The target is a KTSC domain-containing protein from Enterobacteriaceae.

Target sequence: MPIIISEPYNYEIIEDNVGRHINVMCGSSALFEVKIPLSLSKSMELIQDKNKLNYFLKQVRDNPQKYIK

Starting minibinder sequence: SEELEKELEKLEKELVEAIIELVKKFMGEEHAEEIRKIYEEVKKKGEFWKFMFLVMKYLEEKGASKELLEEAKELYEIHKEKTREIMAQ

Modelled complex:
């Protein structure tokens, strides 16, 4: 499974046969990953703009339930 | 839900103590105490998700062996699996 960008133990953006996803390390009292599908345009936005990436990571981490399922 | 939170807290403490003992074995008490300080800081902020990132960064900066880094990764992978199993119940 090709890794496009990775910060180990923090997040990674990957591409598989279904499309692009971002895996985000989450949890206040546990460690779990949230896998979120990304459009190509959204993935490029996050790859190219660190401020937008950091904001997105914060949104996921503040409310992971919104992005599960 | 209260039982879920209690089980997650138990797994959290188990991971932290396992990492501290591992670092103590490979790098000594002084470095193990630095891991404890990392845990106390992320726990205070409610950001346990940062624990392994900060630990691995610290260990790499201090020249930790490949063996130590791999064993720490194994502990982390086991913790992830246990957490996933509990959250799936």

Every structure here, like every gain, loss or tie in binding, is a computed estimate rather than a measurement.

## Trial 1: Positions 79 and 83

The starting design is our first template, meaning the best binder so far. We swap its histidine 79 to tyrosine and threonine 83 to isoleucine, both on helix 4. His79 rests against target Leu31, while Thr83 grazes target Ala30, Leu31 and Phe32.

The prediction places the pair below the template. No reliable bound arrangement emerges; the larger side chains may crowd the target, but neither can be singled out.

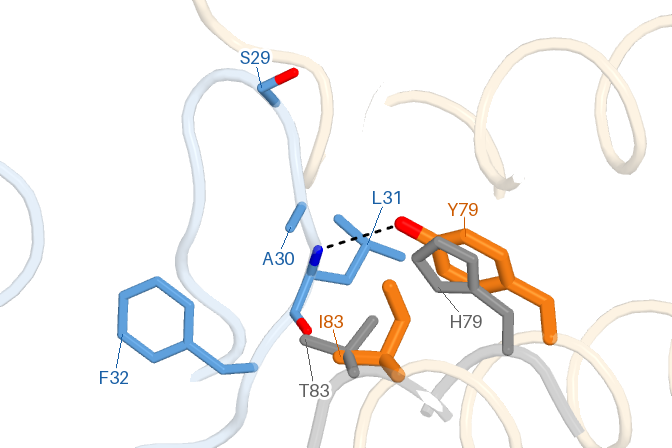
Histidine 79 to tyrosine and threonine 83 to isoleucine, with old side chains gray, new ones orange, and target Ser29, Ala30, Leu31 and Phe32 blue. Throughout, dashed lines are the polar contacts of just the one model drawn; some don't hold up in repeat predictions, and the text doesn't count them.

## Trial 2: Position 53

On helix 3, we swap phenylalanine 53 to arginine. The original ring lies against target Glu7, Tyr9 and Asn10.

Given this swap, the model expects diminished binding. It cannot place the variant with confidence, so contacts offer no explanation. A positive charge near target Glu7 is evidently no guarantee of a gain.

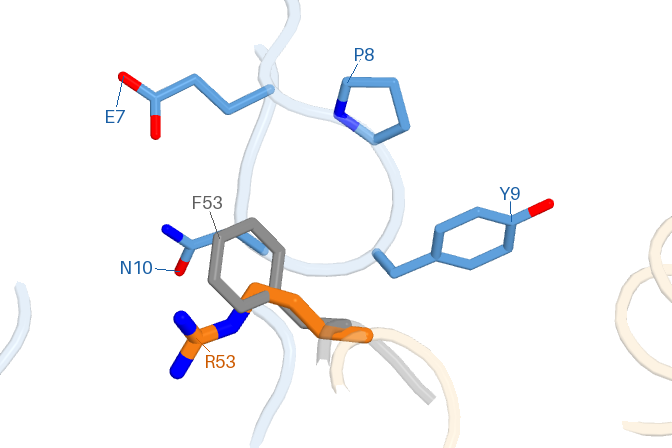
Phenylalanine 53 to arginine, beside target Glu7, Pro8, Tyr9 and Asn10.

## Trial 3: Positions 53 and 56

Next come phenylalanine 53 to tyrosine and methionine 56 to leucine. Both original residues touch target Tyr9, from successive turns of helix 3.

Benchmarked against the template, the variant ranks far lower for predicted binding. Its placement is uncertain. The added hydroxyl or the branched leucine might fit poorly around target Tyr9.

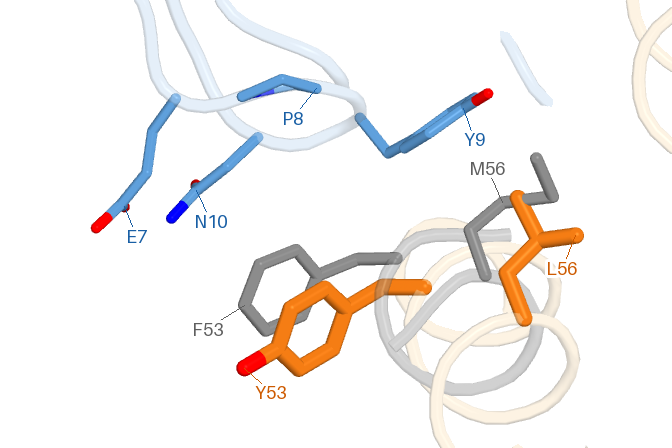
Phenylalanine 53 to tyrosine and methionine 56 to leucine, with target Glu7 through Asn10.

## Trial 4: Positions 52 and 73

We swap methionine 52 to phenylalanine on helix 3 and lysine 73 to arginine on helix 4. Met52 leans on target Tyr9, which Lys73 only brushes.

The calculation puts this pair about level with the template. Both new residues contact target Tyr9, and Arg73 hydrogen-bonds to it. Binder Trp49 gains target Asn10 while binder Tyr76 loses target Met25, so gains and losses may cancel.

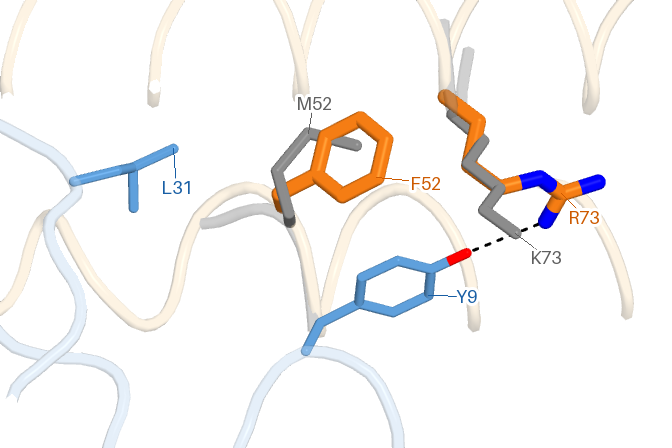
Methionine 52 to phenylalanine and lysine 73 to arginine, near target Tyr9 and Leu31.

## Trial 5: Position 12

On helix 1, we swap glutamate 12 to histidine. The glutamate sits against Ser29 in a target loop.

With histidine here, expected binding is essentially unaltered. His12 keeps the contact and hydrogen-bonds to the backbone of target Ser29, while binder Phe48 gains a backbone hydrogen bond with target Ser28. Such bonds may do little more than replace bonds to water.

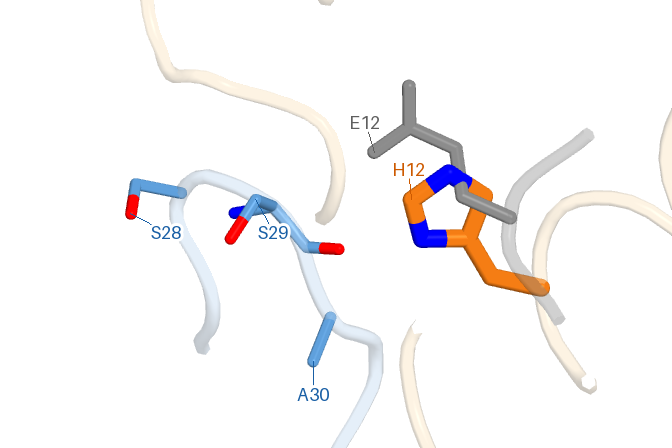
Glutamate 12 to histidine, beside target Ser28, Ser29 and Ala30.

## Trial 6: Positions 12 and 53

Now we combine glutamate 12 to arginine with phenylalanine 53 to leucine. Glu12 touches target Ser29, and Phe53 covers target Glu7, Tyr9 and Asn10.

Compared with the template, this variant ranks higher for predicted binding, and both swaps carry forward. Arg12 hydrogen-bonds to the backbone of target Ser29, and binder Phe48 to that of target Ser28. Leu53 keeps target Tyr9 and Asn10 but releases Glu7, which forms a salt bridge with binder Lys57. The smaller leucine may make room for that bridge, though neither swap is tested alone.

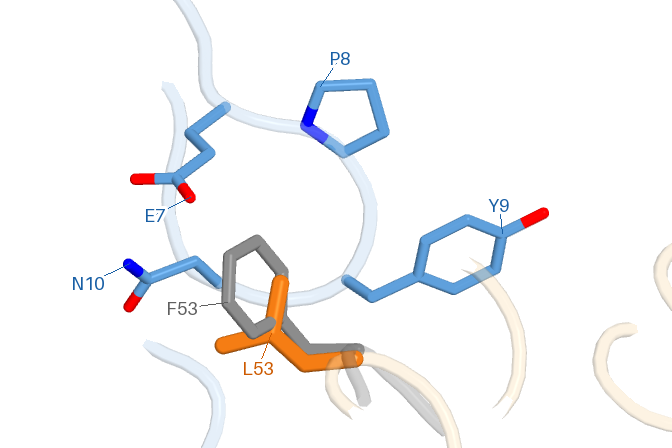
Phenylalanine 53 to leucine, with target Glu7, Pro8, Tyr9 and Asn10.

## Trial 7: Position 15

We swap leucine 15 to valine on helix 1, where the leucine only just reaches target Leu31.

The prediction leaves this variant roughly even with the template. The shorter valine has no lasting target contact, and a few contacts shift elsewhere. Leu15 probably contributes little.

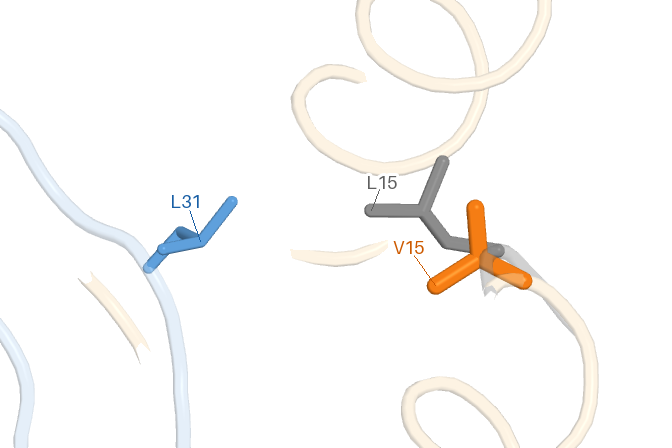
Leucine 15 to valine, near target Leu31.

## Trial 8: Positions 73 and 79

On helix 4, we swap lysine 73 to tryptophan and histidine 79 to asparagine. Lys73 skims target Tyr9, and His79 lies against target Leu31.

Given these swaps, the model expects improved binding, and both enter the template. Trp73 settles against target Tyr9, while Asn79 hardly reaches target Leu31. The broad indole ring plausibly buries more of the tyrosine, although a smaller residue at 79 could also help.

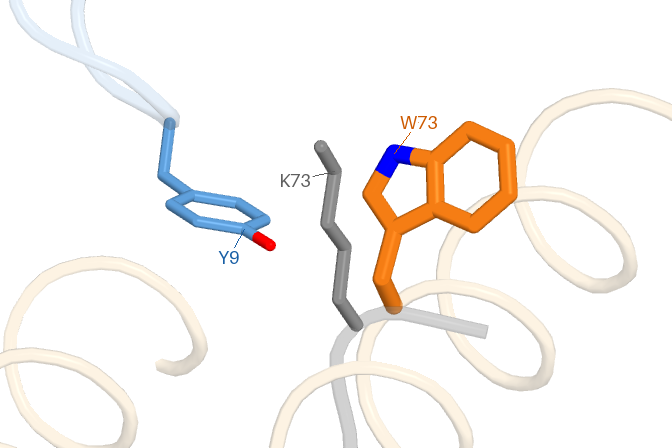
Lysine 73 to tryptophan, beside target Tyr9.

## Trial 9: Position 48

We swap phenylalanine 48 to valine on helix 3. Phe48 nestles against target Ser29, Ala30 and Leu31, and its backbone hydrogen-bonds to those of target Gly27 and Ser28.

Set against the template, the variant ranks far lower for computed binding. Val48 retains these bonds and neighbours, but binder Tyr76 loses target Leu31 and binder Leu53 loses target Asn10. A small branched side chain can probably touch this loop without filling the space as the ring does.

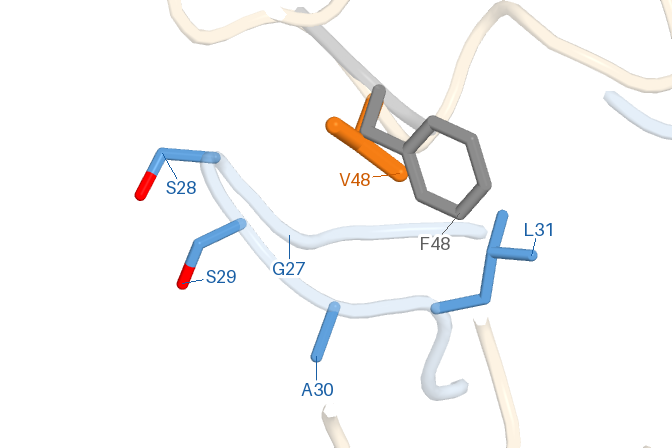
Phenylalanine 48 to valine, with target Gly27 through Leu31.

## Trial 10: Positions 52 and 80

We pair methionine 52 to phenylalanine with lysine 80 to arginine. Met52 contacts target Tyr9, and Lys80, on helix 4, forms a salt bridge with target Glu33.

The calculation places the pair far below the template. Both interactions survive, and Arg80 adds target Met25. However, binder Leu53, Lys57 and Trp73 lose target Asn10, Glu7 and Tyr9, respectively, suggesting a shifted interface. Since Phe52 is tolerated in trial 4, suspicion falls on Arg80, without proof.

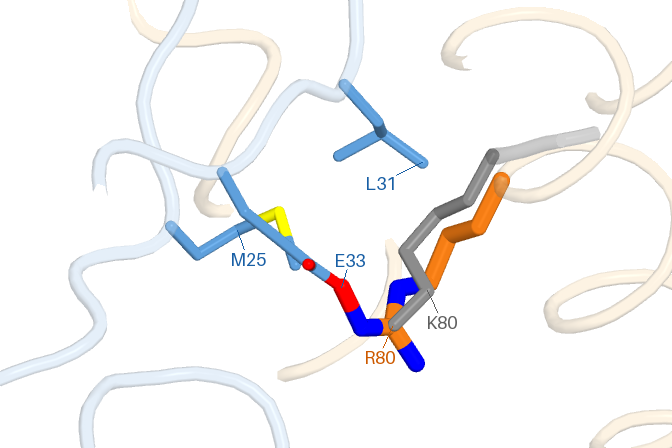
Lysine 80 to arginine, near target Met25, Leu31 and Glu33.

## Trial 11: Positions 48 and 80

Here phenylalanine 48 to lysine accompanies lysine 80 to arginine. Phe48 lines the target loop from Gly27 to Leu31, and Lys80 pairs with target Glu33.

With both swaps, expected binding is greatly diminished. No dependable complex emerges. Putting a charge into a snug, partly nonpolar site is probably costly, though Arg80 may share the blame.

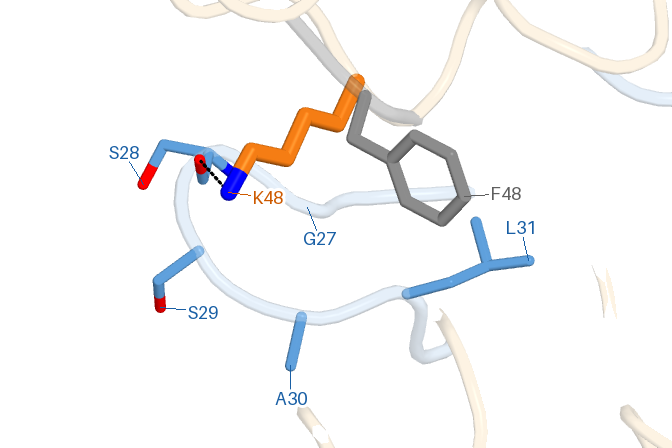
Phenylalanine 48 to lysine, with target Gly27 through Leu31.

## Trial 12: Positions 79 and 83

We swap asparagine 79 to phenylalanine and threonine 83 to valine. Both original residues lightly touch target Leu31, and Thr83 also grazes target Ala30.

Benchmarked against the template, the variant ranks far lower for predicted binding. Its contacts cannot be assigned reliably. Together with trial 1, this suggests that a large ring at 79 combined with a nonpolar residue at 83 suits the site poorly.

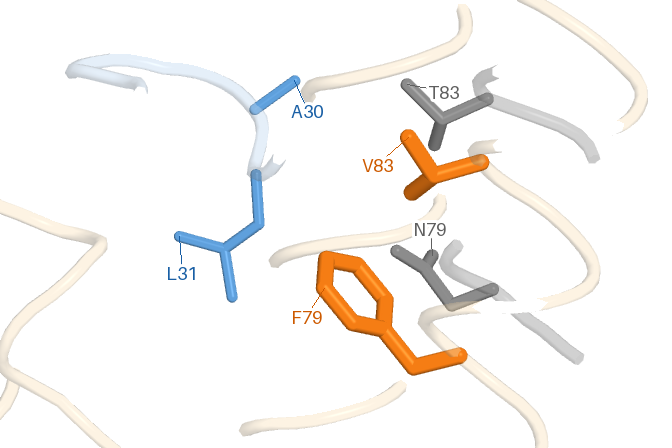
Asparagine 79 to phenylalanine and threonine 83 to valine, beside target Ala30 and Leu31.

## Trial 13: Position 56

On helix 3, we swap methionine 56 to valine. The methionine rests on target Tyr9.

The prediction places this variant above the template, so Val56 carries forward. It keeps the tyrosine contact, and binder Lys80 now also lies against target Met25. A compact, less flexible side chain may let the helices seat more closely.

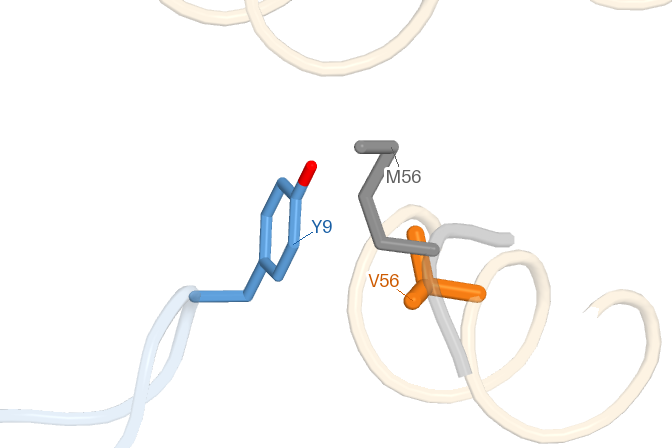
Methionine 56 to valine, beside target Tyr9.

## Trial 14: Positions 12 and 53

We swap arginine 12 to threonine and leucine 53 to arginine. Arg12 hydrogen-bonds to the backbone of target Ser29, and Leu53 touches target Tyr9 and Asn10.

Given this pair, the model expects little change in binding. Thr12 contacts target Ala30 and hydrogen-bonds to the backbone of target Leu31. Arg53 keeps leucine's partners but approaches the like charge of target Arg61, and binder Lys57 loses its salt bridge. New contacts, including a hydrogen bond from binder Glu9 to target Ser29, may compensate. The contrast with trial 2 suggests that Arg53's effect depends on its surroundings.

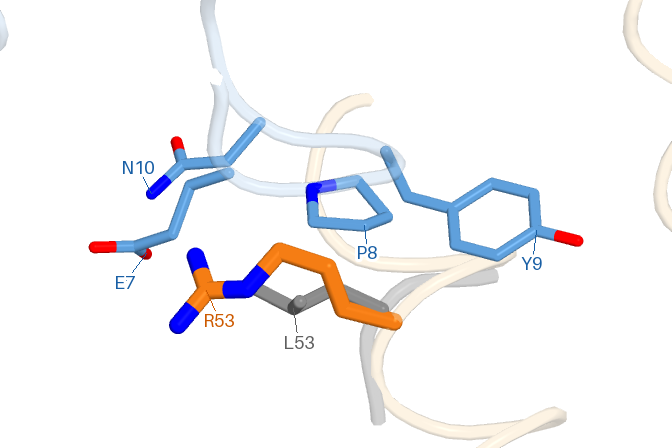
Leucine 53 to arginine, with target Glu7, Pro8, Tyr9 and Asn10.

## Trial 15: Positions 73 and 80

We swap tryptophan 73 to phenylalanine and lysine 80 to arginine. Trp73 lies on target Tyr9, while Lys80 touches target Met25 and forms a salt bridge with target Glu33.

Relative to the template, the variant ranks far lower for computed binding. The new residues keep those partners, but binder Leu53, Lys57 and Met87 lose target Asn10, Glu7 and Phe32, respectively. The resemblance to trial 10 suggests that Arg80 disturbs the fit, though the smaller ring may also matter.

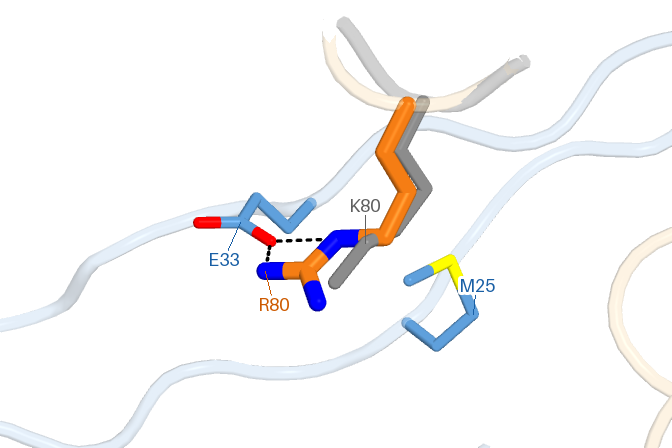
Lysine 80 to arginine, beside target Met25 and Glu33.

## Trial 16: Positions 15 and 52

We combine leucine 15 to valine with methionine 52 to phenylalanine. In this template, Leu15 sits against target Leu31 and Met52 against target Tyr9.

The calculation puts the pair about level with the template, which stays unchanged. Val15 loses steady contact, while Phe52 touches both target Tyr9 and Leu31. Binder Asn79 and Lys80 also meet that leucine, perhaps making up for the shorter valine.

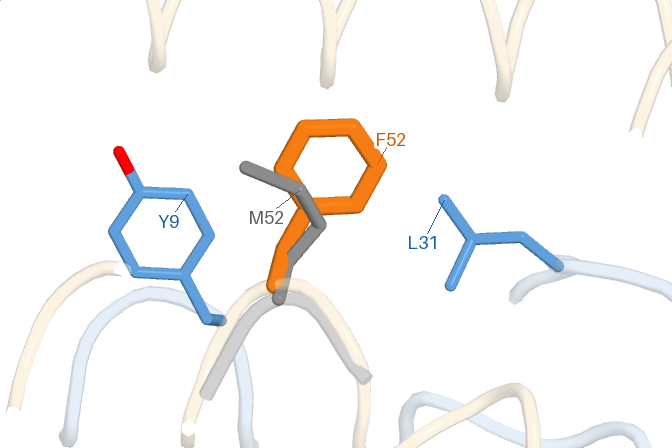
Methionine 52 to phenylalanine, near target Tyr9 and Leu31.

## What the predictions favor

The best design comes from trial 13 and is predicted to bind far better than the start. It carries glutamate 12 to arginine, phenylalanine 53 to leucine, methionine 56 to valine, lysine 73 to tryptophan and histidine 79 to asparagine.

Final sequence: SEELEKELEKLRKELVEAIIELVKKFMGEEHAEEIRKIYEEVKKKGEFWKFMLLVVKYLEEKGASKELLEEAWELYEINKEKTREIMAQ

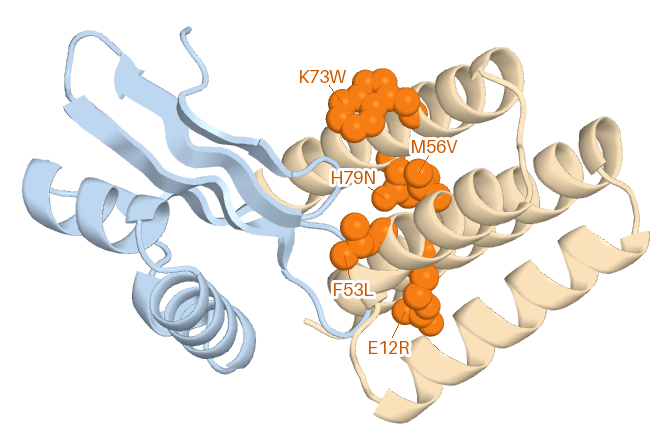
The final complex, with the target pale blue, the binder pale orange and side chains that differ from the start as orange spheres.

Around target Tyr9, the predictions favor compact nonpolar side chains at binder positions 53 and 56, alongside the rings of Trp73 and Tyr76. Binder position 52 can accommodate methionine or phenylalanine. Along the target loop from Gly27 to Leu31, they favor an aromatic ring at binder position 48, next to the untested Trp49, both making backbone hydrogen bonds. Binder position 12 accepts several polar side chains, and position 15 tolerates shortening. Binder Lys57 and Lys80 supply salt bridges to target Glu7 and Glu33.

The predictions argue against a small or charged residue at binder position 48, tyrosine at 53 together with leucine at 56, and a large ring at 79 together with a nonpolar residue at 83. They also disfavor every variant containing Arg80, although that swap is never tested alone. Overall, they appear to reward a close fit around target Tyr9 and the Gly27 to Leu31 loop more than added bulk or extra hydrogen bonds.